# Minibinder edits against a Ferrovibrio transcriptional regulator

The target is a winged helix-turn-helix transcriptional regulator from Ferrovibrio.

Target sequence: MTGPRTRRIATVRQFNRFYTHCIGLLDESLSQGSFSLTEIRVLFELADEEVVTATALNRRLGLDLGYLSRILHRFERSGFLQREIGRQDRRELQLRLTPAGRAAIAPLDQAASAEVARWLRPLGEQKQRELLAAMQAIMHLLGEAEG

Starting binder sequence: MSDEDLKDLISGLPASQGESAREVRRRYRSGELTADEARAAVARLPPEEVAQAVRFFIVHMLPAR

The two are predicted to dock like this:
């Protein structure tokens, strides 16, 4: 049975297959280094803001609390992270990456950005602007549906 | 590998072209596999497909700076 809803679903599925393939053409040299994937995810979330509470961090990550606690302790011992007492509530510790912590993720962040830049490079300036506008429209429409 | 590393690796498997990798992801997401079963299934995947999933996760699944 073919109708407008069926065609729209097919188009979305076609886009998903195309886009996933497109963004999956990645340089084999990129690796996680000595960090586990979860450790990398924790470091990137800590770097996303200057200071973050452990509660806010865990809400974003959805990790087992004990496991997150072990990772944060290890980062503190390694000099990547420091704890501060919360200004509003002493029960909520605030977490901040040290300069060493920020340096630990910088190569991964730079390599990830370089992969995206390489993906965009074949497009001329006007086509890049068009692509970004389309991406922004998608995020806007889907974000409103969630909100 | 921890349960959390397993979850992250599996989230990157859509980039893999292999039928086995897609099937592992499907079965994990549907709840057909326990964590131990999923780890065993991942261990049987071609190493290049696992590496591709790791790269995909690093580039696309982390928050932008």
């Amino acid at each position: 049975m073919t109708g407008p809803r069926t065609r729209r679903i097919a188009t979305v599925r076609q886009f998903n297959r195309f886009y996933t393939h497109c963004i999956g053409l990645l340089d084999e040299s990129l690796s996680q280094g000595s960090f586990s994937l979860t450790e990398i995810r924790v470091l990137f979330e800590l770097a996303d803001e200057e200071v973050v509470t452990a509660t806010a961090l865990n809400r974003r990550l959805g990790l087992d609390l004990g496991y997150l606690s072990r990772i944060l302790h290890r980062f503190e011992r390694s000099g990547f992270l420091q704890r501060e007492i919360g200004r509003q509530d002493r029960r909520e510790l605030q977490l901040r990456l040290t300069p060493a912590g920020r340096a630990a993720i910088a190569p991964l962040d730079q390599a990830a950005s370089a992969e995206v830049a390489r993906w965009l490079r074949p497009l001329g300036e006007q086509k890049q602007r068009e692509l970004l506008a389309a991406m922004q429209a998608i995020m806007h429409l889907l974000g409103e549906a969630e909100g | 590998m921890s349960d959390e590393d397993l979850k992250d690796l599996i989230s990157g498997l859509p980039a893999s072209q292999g039928e086995s990798a897609r099937e592992v992801r499907r079965r994990y997401r549907s709840g057909e596999l326990t964590a131990d079963e999923a780890r065993a299934a991942v261990a049987r995947l071609p190493p290049e497909e696992v590496a591709q999933a790791v790269r995909f996760f690093i580039v696309h699944m982390l928050p932008a700076r």

All structures and outcomes here are computed predictions, and none has been tested experimentally.

## V54→R

If we introduce V54→R into the binder, predicted binding holds about steady. In helix 4, V54 rests against target Q32 and L37. Arginine keeps both contacts and adds hydrogen bonds to target Q32 and to the backbone of Q32 and F35. Binder L9 and I58 gain contact with target L37, while I58 leaves target L30. The cost of ordering a long, charged side chain may offset the new bonds. The starting design remains the running best.

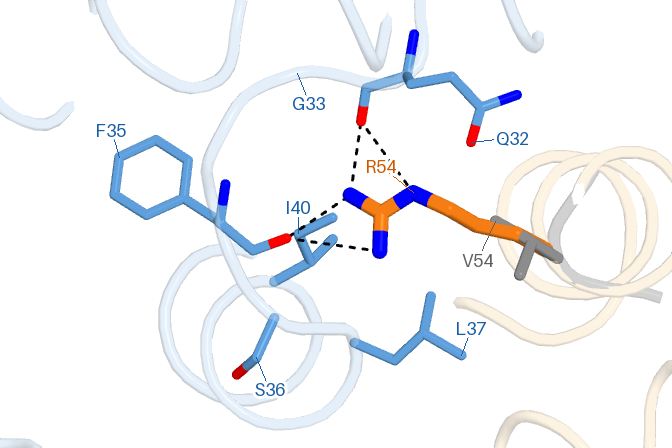
V54→R beside target Q32, F35 and L37, with the old side chain in gray, the new one in orange and target residues in blue. Only one of the repeated predictions is pictured each time, with dashes for its possible hydrogen bonds; the text counts only contacts that most of the models share.

## E4→N and A64→Q

Per the model, binding after E4→N and A64→Q moves downward relative to the running best. Binder E4, in helix 1, lies against target T38, L63 and Y67, whereas A64, in the C-terminal loop, only grazes target D48. The mutant cannot be placed reliably on the target, so its contacts are unknown. Neither edit can be blamed alone, and both are dropped.

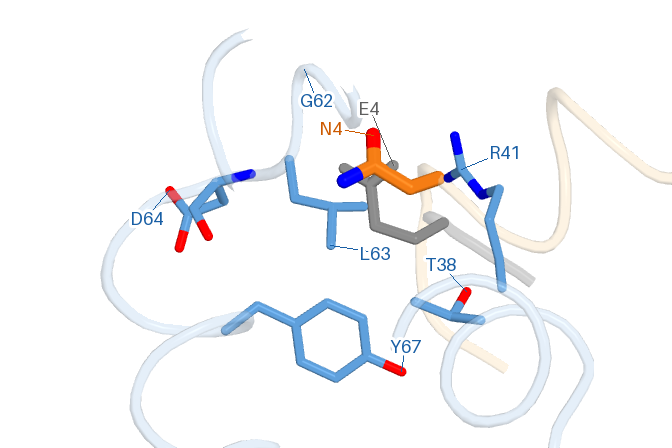
E4→N overlaid on the earlier pose, near target T38, L63 and Y67.

## Q52→E

Q52→E is predicted to leave the binder holding the target less tightly. In helix 4, Q52 hydrogen-bonds to the backbone of target G24, and the mutant has no dependable pose to compare. Glutamate is about the size of glutamine but is charged and lacks the amide's hydrogen-bond donor, so it would be a poor partner for a backbone carbonyl. That may explain the loss, and Q52 stays.

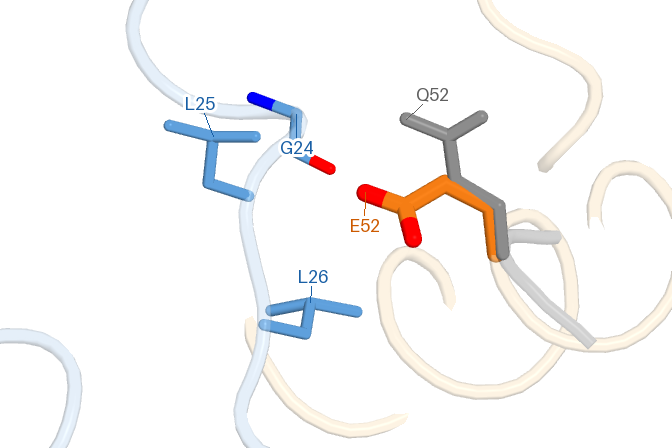
Q52→E next to target G24, L25 and L26.

## F56→N and V59→I

The computed annotation for F56→N with V59→I is affinity-reducing. Both sit in helix 4, where F56 covers target I23, G24 and L26, and V59 meets target L26, A112 and E115. How the mutant docks is uncertain. A small polar asparagine may leave the nonpolar patch uncovered, or isoleucine may crowd its site, but the effects cannot be separated. Neither edit is kept.

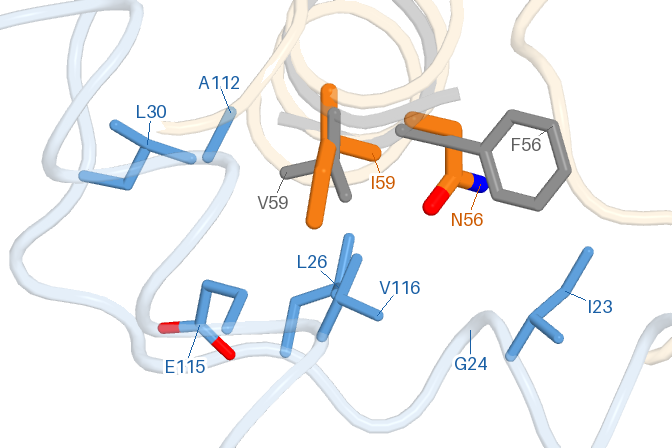
F56→N and V59→I superimposed on the earlier pose, with target I23, L26, A112 and E115.

## D5→M

For the D5→M mutant, we'd expect weaker binding than the running best's. From helix 1, D5 hydrogen-bonds to target S36 and T38, with backbone groups of both chains also taking part. The model finds no convincing placement for the mutant. Methionine cannot reproduce a carboxylate's bonds to hydroxyl and backbone groups, which is a likely reason for the drop. D5 is retained.

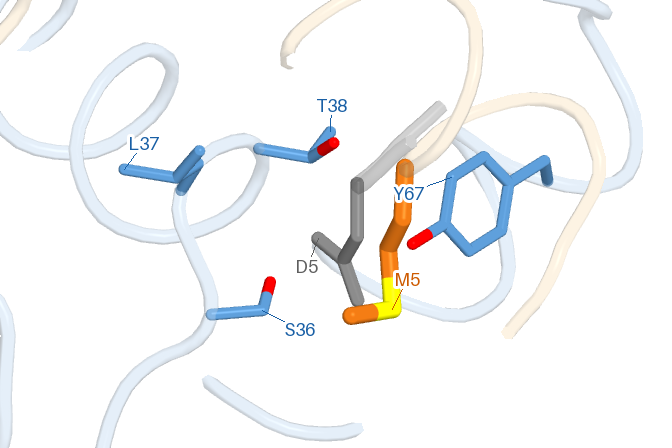
D5→M beside target S36, L37, T38 and Y67.

## D8→Y

Within the binder, the D8→Y change greatly increases predicted affinity for the target. In helix 1, D8 touches target L37 and forms a salt bridge with target R41. Tyrosine stays against both, trades the salt bridge for a hydrogen bond to R41, and also reaches target T38. Its ring probably buries more surface while its hydroxyl still offers the arginine a polar partner. This mutant becomes the running best.

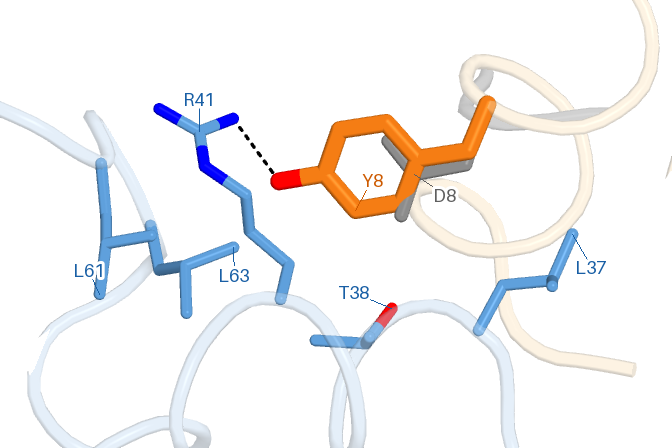
D8→Y among target L37, T38, R41 and L63.

## K7→R, V54→R and L62→Q

If we introduce K7→R, V54→R and L62→Q, the model shows looser binding. In helix 1, position 7 goes from no lasting contact to brushing target L61. Binder R54 keeps target L37 and bonds to the backbone of target F35, but gives up Q32. In the C-terminal loop, L62 lies against target I40, R41 and F44, whereas glutamine retains only F44.

Elsewhere, binder R55 loses its hydrogen bonds to the target backbone, binder I58 shifts from target L30 to I40, and binder L9 meets target L37. The losses may outweigh the gains, though no single edit is isolated. The set is discarded.

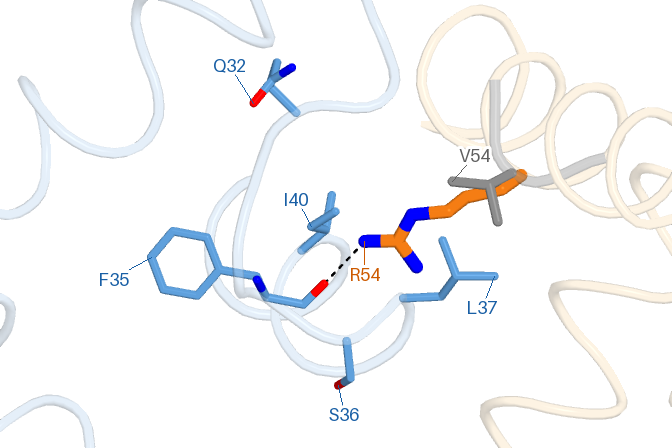
V54→R near target Q32, F35 and L37.

## E4→D, P14→M and L62→Q

Modelled binding after E4→D, P14→M and L62→Q falls far below that of the running best. Binder E4 contacts target T38, L63 and Y67, and binder L62 contacts target I40, R41 and F44. P14, in helix 1, only skims target T20. The edits thus alter separate parts of the interface at once, and without a trustworthy mutant pose the cause stays open. None is adopted here.

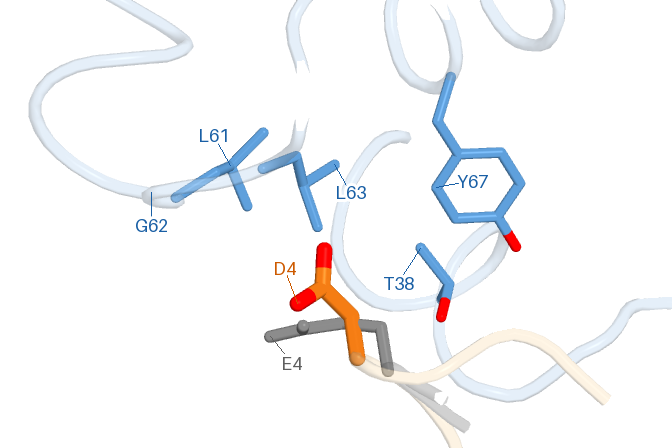
E4→D laid over the earlier pose, near target T38, L63 and Y67.

## R55→D

R55→D is expected to leave the binder gripping the target much less tightly. In helix 4, R55 runs along target L26, E28 and L30 and hydrogen-bonds to the backbone of E28 and L30. The mutant's position is unresolved. Aspartate is much shorter, cannot donate those bonds and would bring negative charge near target E28, any of which could contribute. R55 stays.

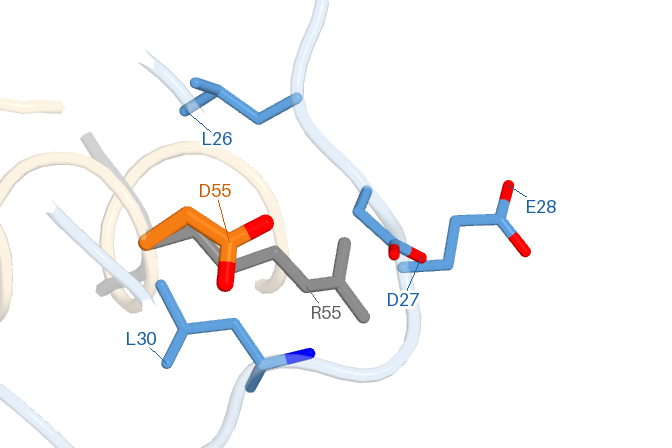
R55→D overlaid on the earlier pose, beside target L26, D27, E28 and L30.

## P63→M

The model marks P63→M as strongly affinity-reducing. P63, in the binder's C-terminal loop, sits against target F44, E45 and D48, and no reliable complex emerges with methionine. Proline restricts the backbone and may hold the loop in a shape that fits this target helix, something a flexible methionine would do poorly. The edit is dropped.

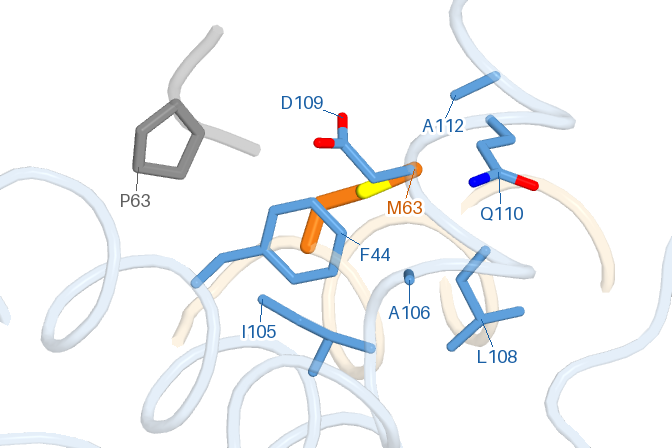
P63→M superimposed on the earlier pose, with target F44, L108 and D109.

## L62→Q

For L62→Q alone, we'd expect binding to be far weaker than the running best's. The loop leucine nestles against target I40, R41 and F44, and the mutant cannot be docked with confidence. Trading a hydrocarbon side chain for a polar amide probably sacrifices useful nonpolar contact, at least with the rest of the binder unchanged. The running best still carries only D8→Y.

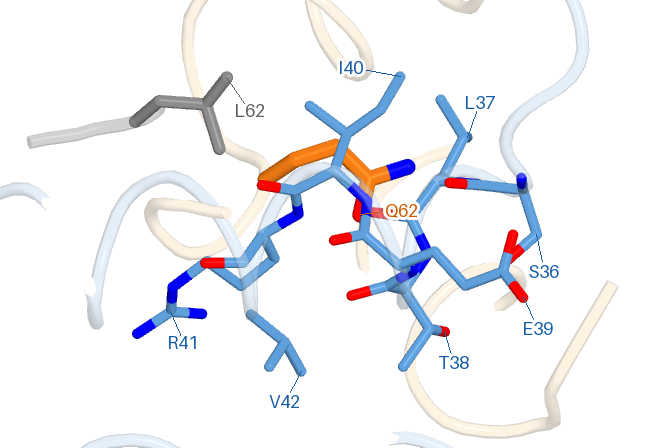
L62→Q laid over the earlier pose, near target L37, I40 and R41.

## D5→S, V54→Y and I58→V

Together, D5→S, V54→Y and I58→V sharply decrease the binder's computed affinity. Binder D5 hydrogen-bonds to target T38. In helix 4, V54 meets target Q32 and L37, and I58 meets target L30, Q32 and L108. The new contacts are unknown because the pose is uncertain. Shorter side chains at 5 and 58 may fall short of their partners, or tyrosine may be too bulky. All are set aside.

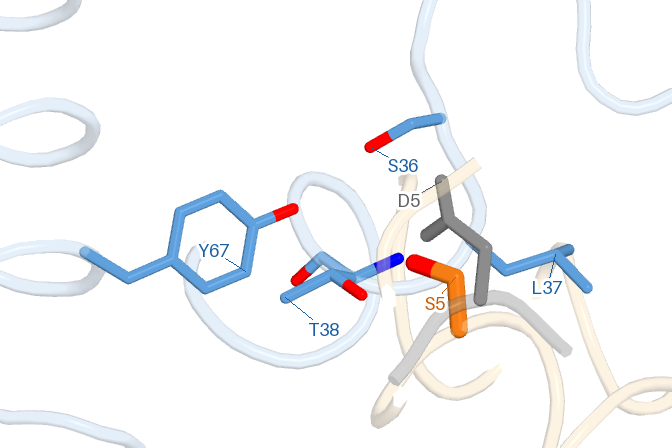
D5→S overlaid on the earlier pose, beside target S36, T38 and Y67.

## R44→S

If we introduce R44→S, predicted binding stays about the same. This position lies in the binder's helix 3, and neither arginine nor serine makes a persistent contact with the target. That probably explains why a large change in size and charge matters so little. The running best is unchanged.

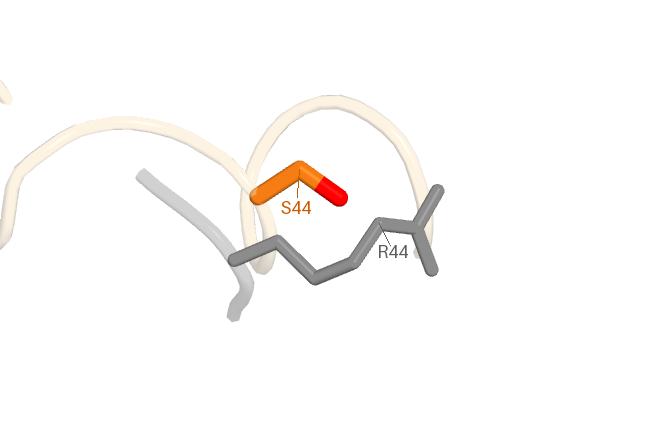
R44→S, with no target residue close enough to be drawn.

## I58→V

Per the model, I58→V moves binding downward from the running best. Valine, one methylene smaller, still reaches target L30 and L108 from helix 4 but no longer meets Q32. Its neighbors slip too: binder V54 loses target Q32, binder R55 loses its bond to the backbone of target L30, and binder L62 loses target I40. Isoleucine's extra bulk seems to help seat this whole stretch, and I58 is kept.

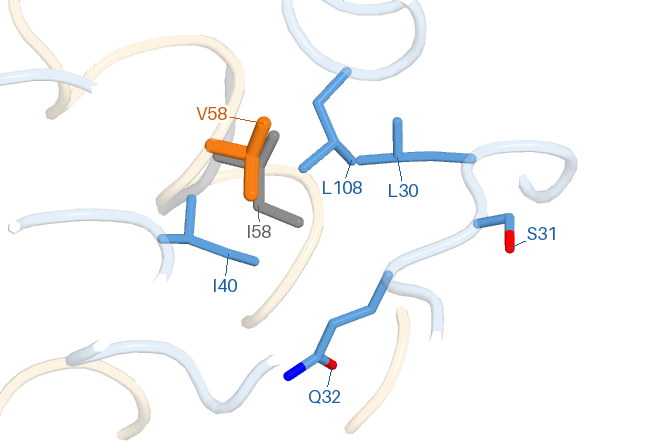
I58→V among target L30, Q32, I40 and L108.

## D5→H, A15→Y and R65→Y

D5→H, A15→Y and R65→Y are predicted to leave the binder attached far less tightly. Before the edits, binder D5 hydrogen-bonds to target T38, and A15, also in helix 1, lightly brushes target G24. The binder's terminal R65 forms a salt bridge with target D109, although it lies near the like-charged target R102. No credible pose is found for the mutant. Lost polar bonds or crowding by the new rings could be responsible, and none of the edits is carried forward.

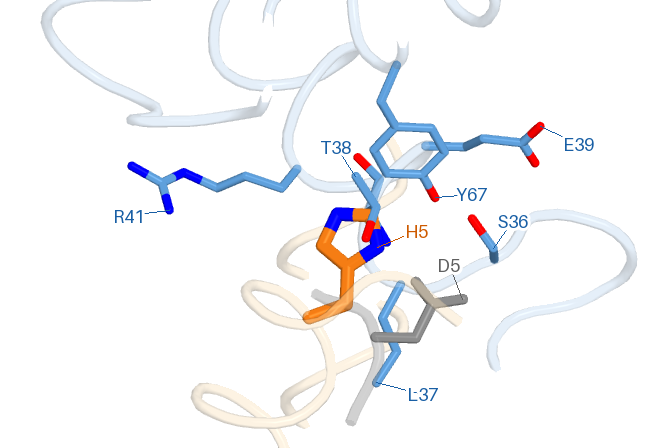
D5→H superimposed on the earlier pose, with target S36, T38 and Y67.

## P14→M, V54→R and L62→Q

The computed annotation for P14→M, V54→R and L62→Q is strongly affinity-enhancing. Binder M14, like the proline, only grazes target T20. Binder R54 keeps target L37 but not Q32, and binder Q62 keeps target F44 but not I40 or R41. Elsewhere, binder A15 settles against target T20 and binder I58 gains target L37 and I40, while binder R55 loses its bond to the backbone of target L30.

These contacts do not readily explain so large a gain. Replacing proline may let helix 1 sit differently, and I58 may cover surface vacated by the leucine. The benefit appears to depend on the combination, since L62→Q lowers predicted binding alone, with K7→R and V54→R, and with E4→D and P14→M. All three edits join D8→Y in the running best.

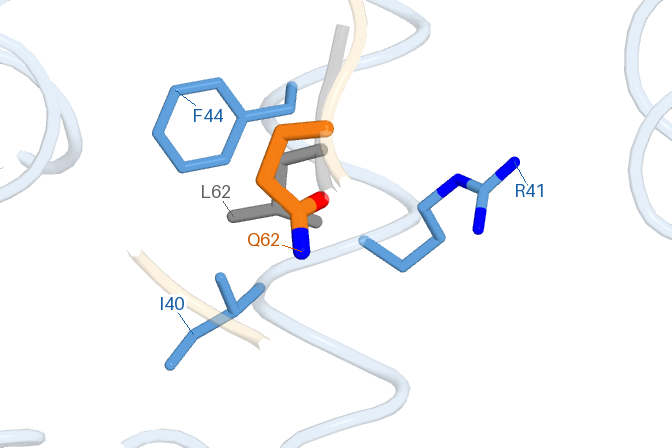
L62→Q beside target I40, R41 and F44.

## S2→P

For the S2→P mutant, we'd expect binding on par with the running best's. In the binder's N-terminal loop, S2 both touches and hydrogen-bonds to target Y67. Proline stays against Y67 but loses the bond, which suggests that this bond adds little or that the proline ring compensates for it. S2 stays.

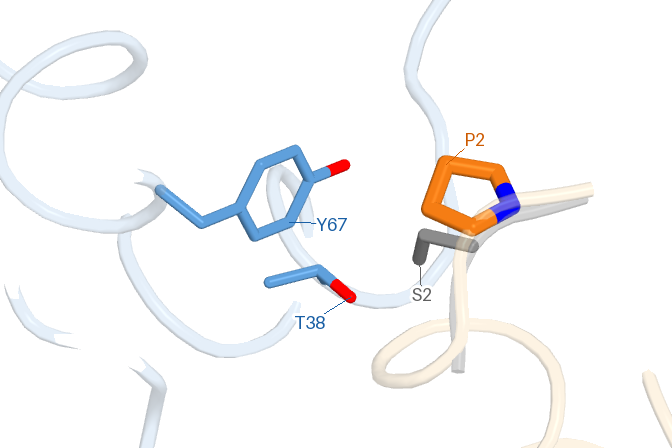
S2→P near target T38 and Y67.

## E4→D and K7→R

Within the binder, E4→D and K7→R together increase predicted affinity. In helix 1, the shorter D4 keeps glutamate's contacts with target T38, L63 and Y67 and adds a hydrogen bond to the backbone of target D64. Where K7 only brushes target L61, R7 also lightly touches G62 and L63.

Target Y67 now hydrogen-bonds to binder D5 instead of S2, binder Y8 reaches target L63, and binder Q17 loses target H21. Helix 1 seems to fit this target loop more closely, although the credit cannot be divided between the edits. Both are kept.

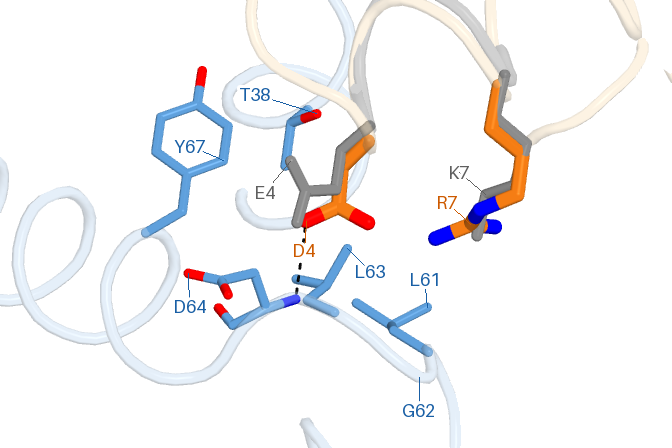
E4→D and K7→R beside target L61, G62, L63, D64 and Y67.

## The design with E4→D, K7→R, D8→Y, P14→M, V54→R and L62→Q

This combination is the best overall. Its modelled interface is confident, and it is predicted to bind far more tightly than the starting design.

Final binder sequence: MSDDDLRYLISGLMASQGESAREVRRRYRSGELTADEARAAVARLPPEEVAQARRFFIVHMQPAR

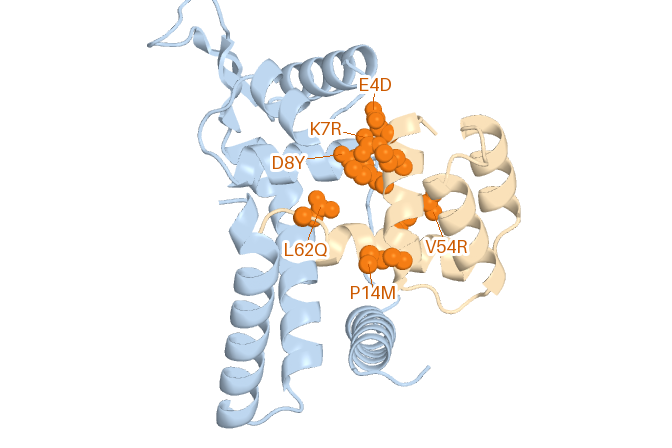
The whole final complex, with the target in pale blue, the binder in pale orange and side chains that differ from the start as orange spheres.

## What this target wants from a binder

In helix 1, the predictions favor aspartate at 5 to hydrogen-bond with target S36 and T38, and tyrosine at 8 to cover target L37, T38, R41 and L63. They also favor a short acidic residue at 4, paired with arginine at 7, beside the target loop around L63.

In helix 4, they favor glutamine at 52 for the backbone of target G24, arginine at 55 along target E28 and L30, and isoleucine over valine at 58. The modelled interface also rests on nonpolar binder F56, F57 and V59, and on binder H60 against target I23, though none of these is tested alone.

In the C-terminal loop, the predictions favor proline at 63 against target F44. Leucine suits position 62 when its neighbors are unchanged, and glutamine is favored there only together with binder M14 and R54.

The predictions argue against acidic residues at binder positions 52 and 55, methionine at 5 or 63, and a smaller side chain at 58. Positions 2 and 44 tolerate the edits tried, with no predicted gain.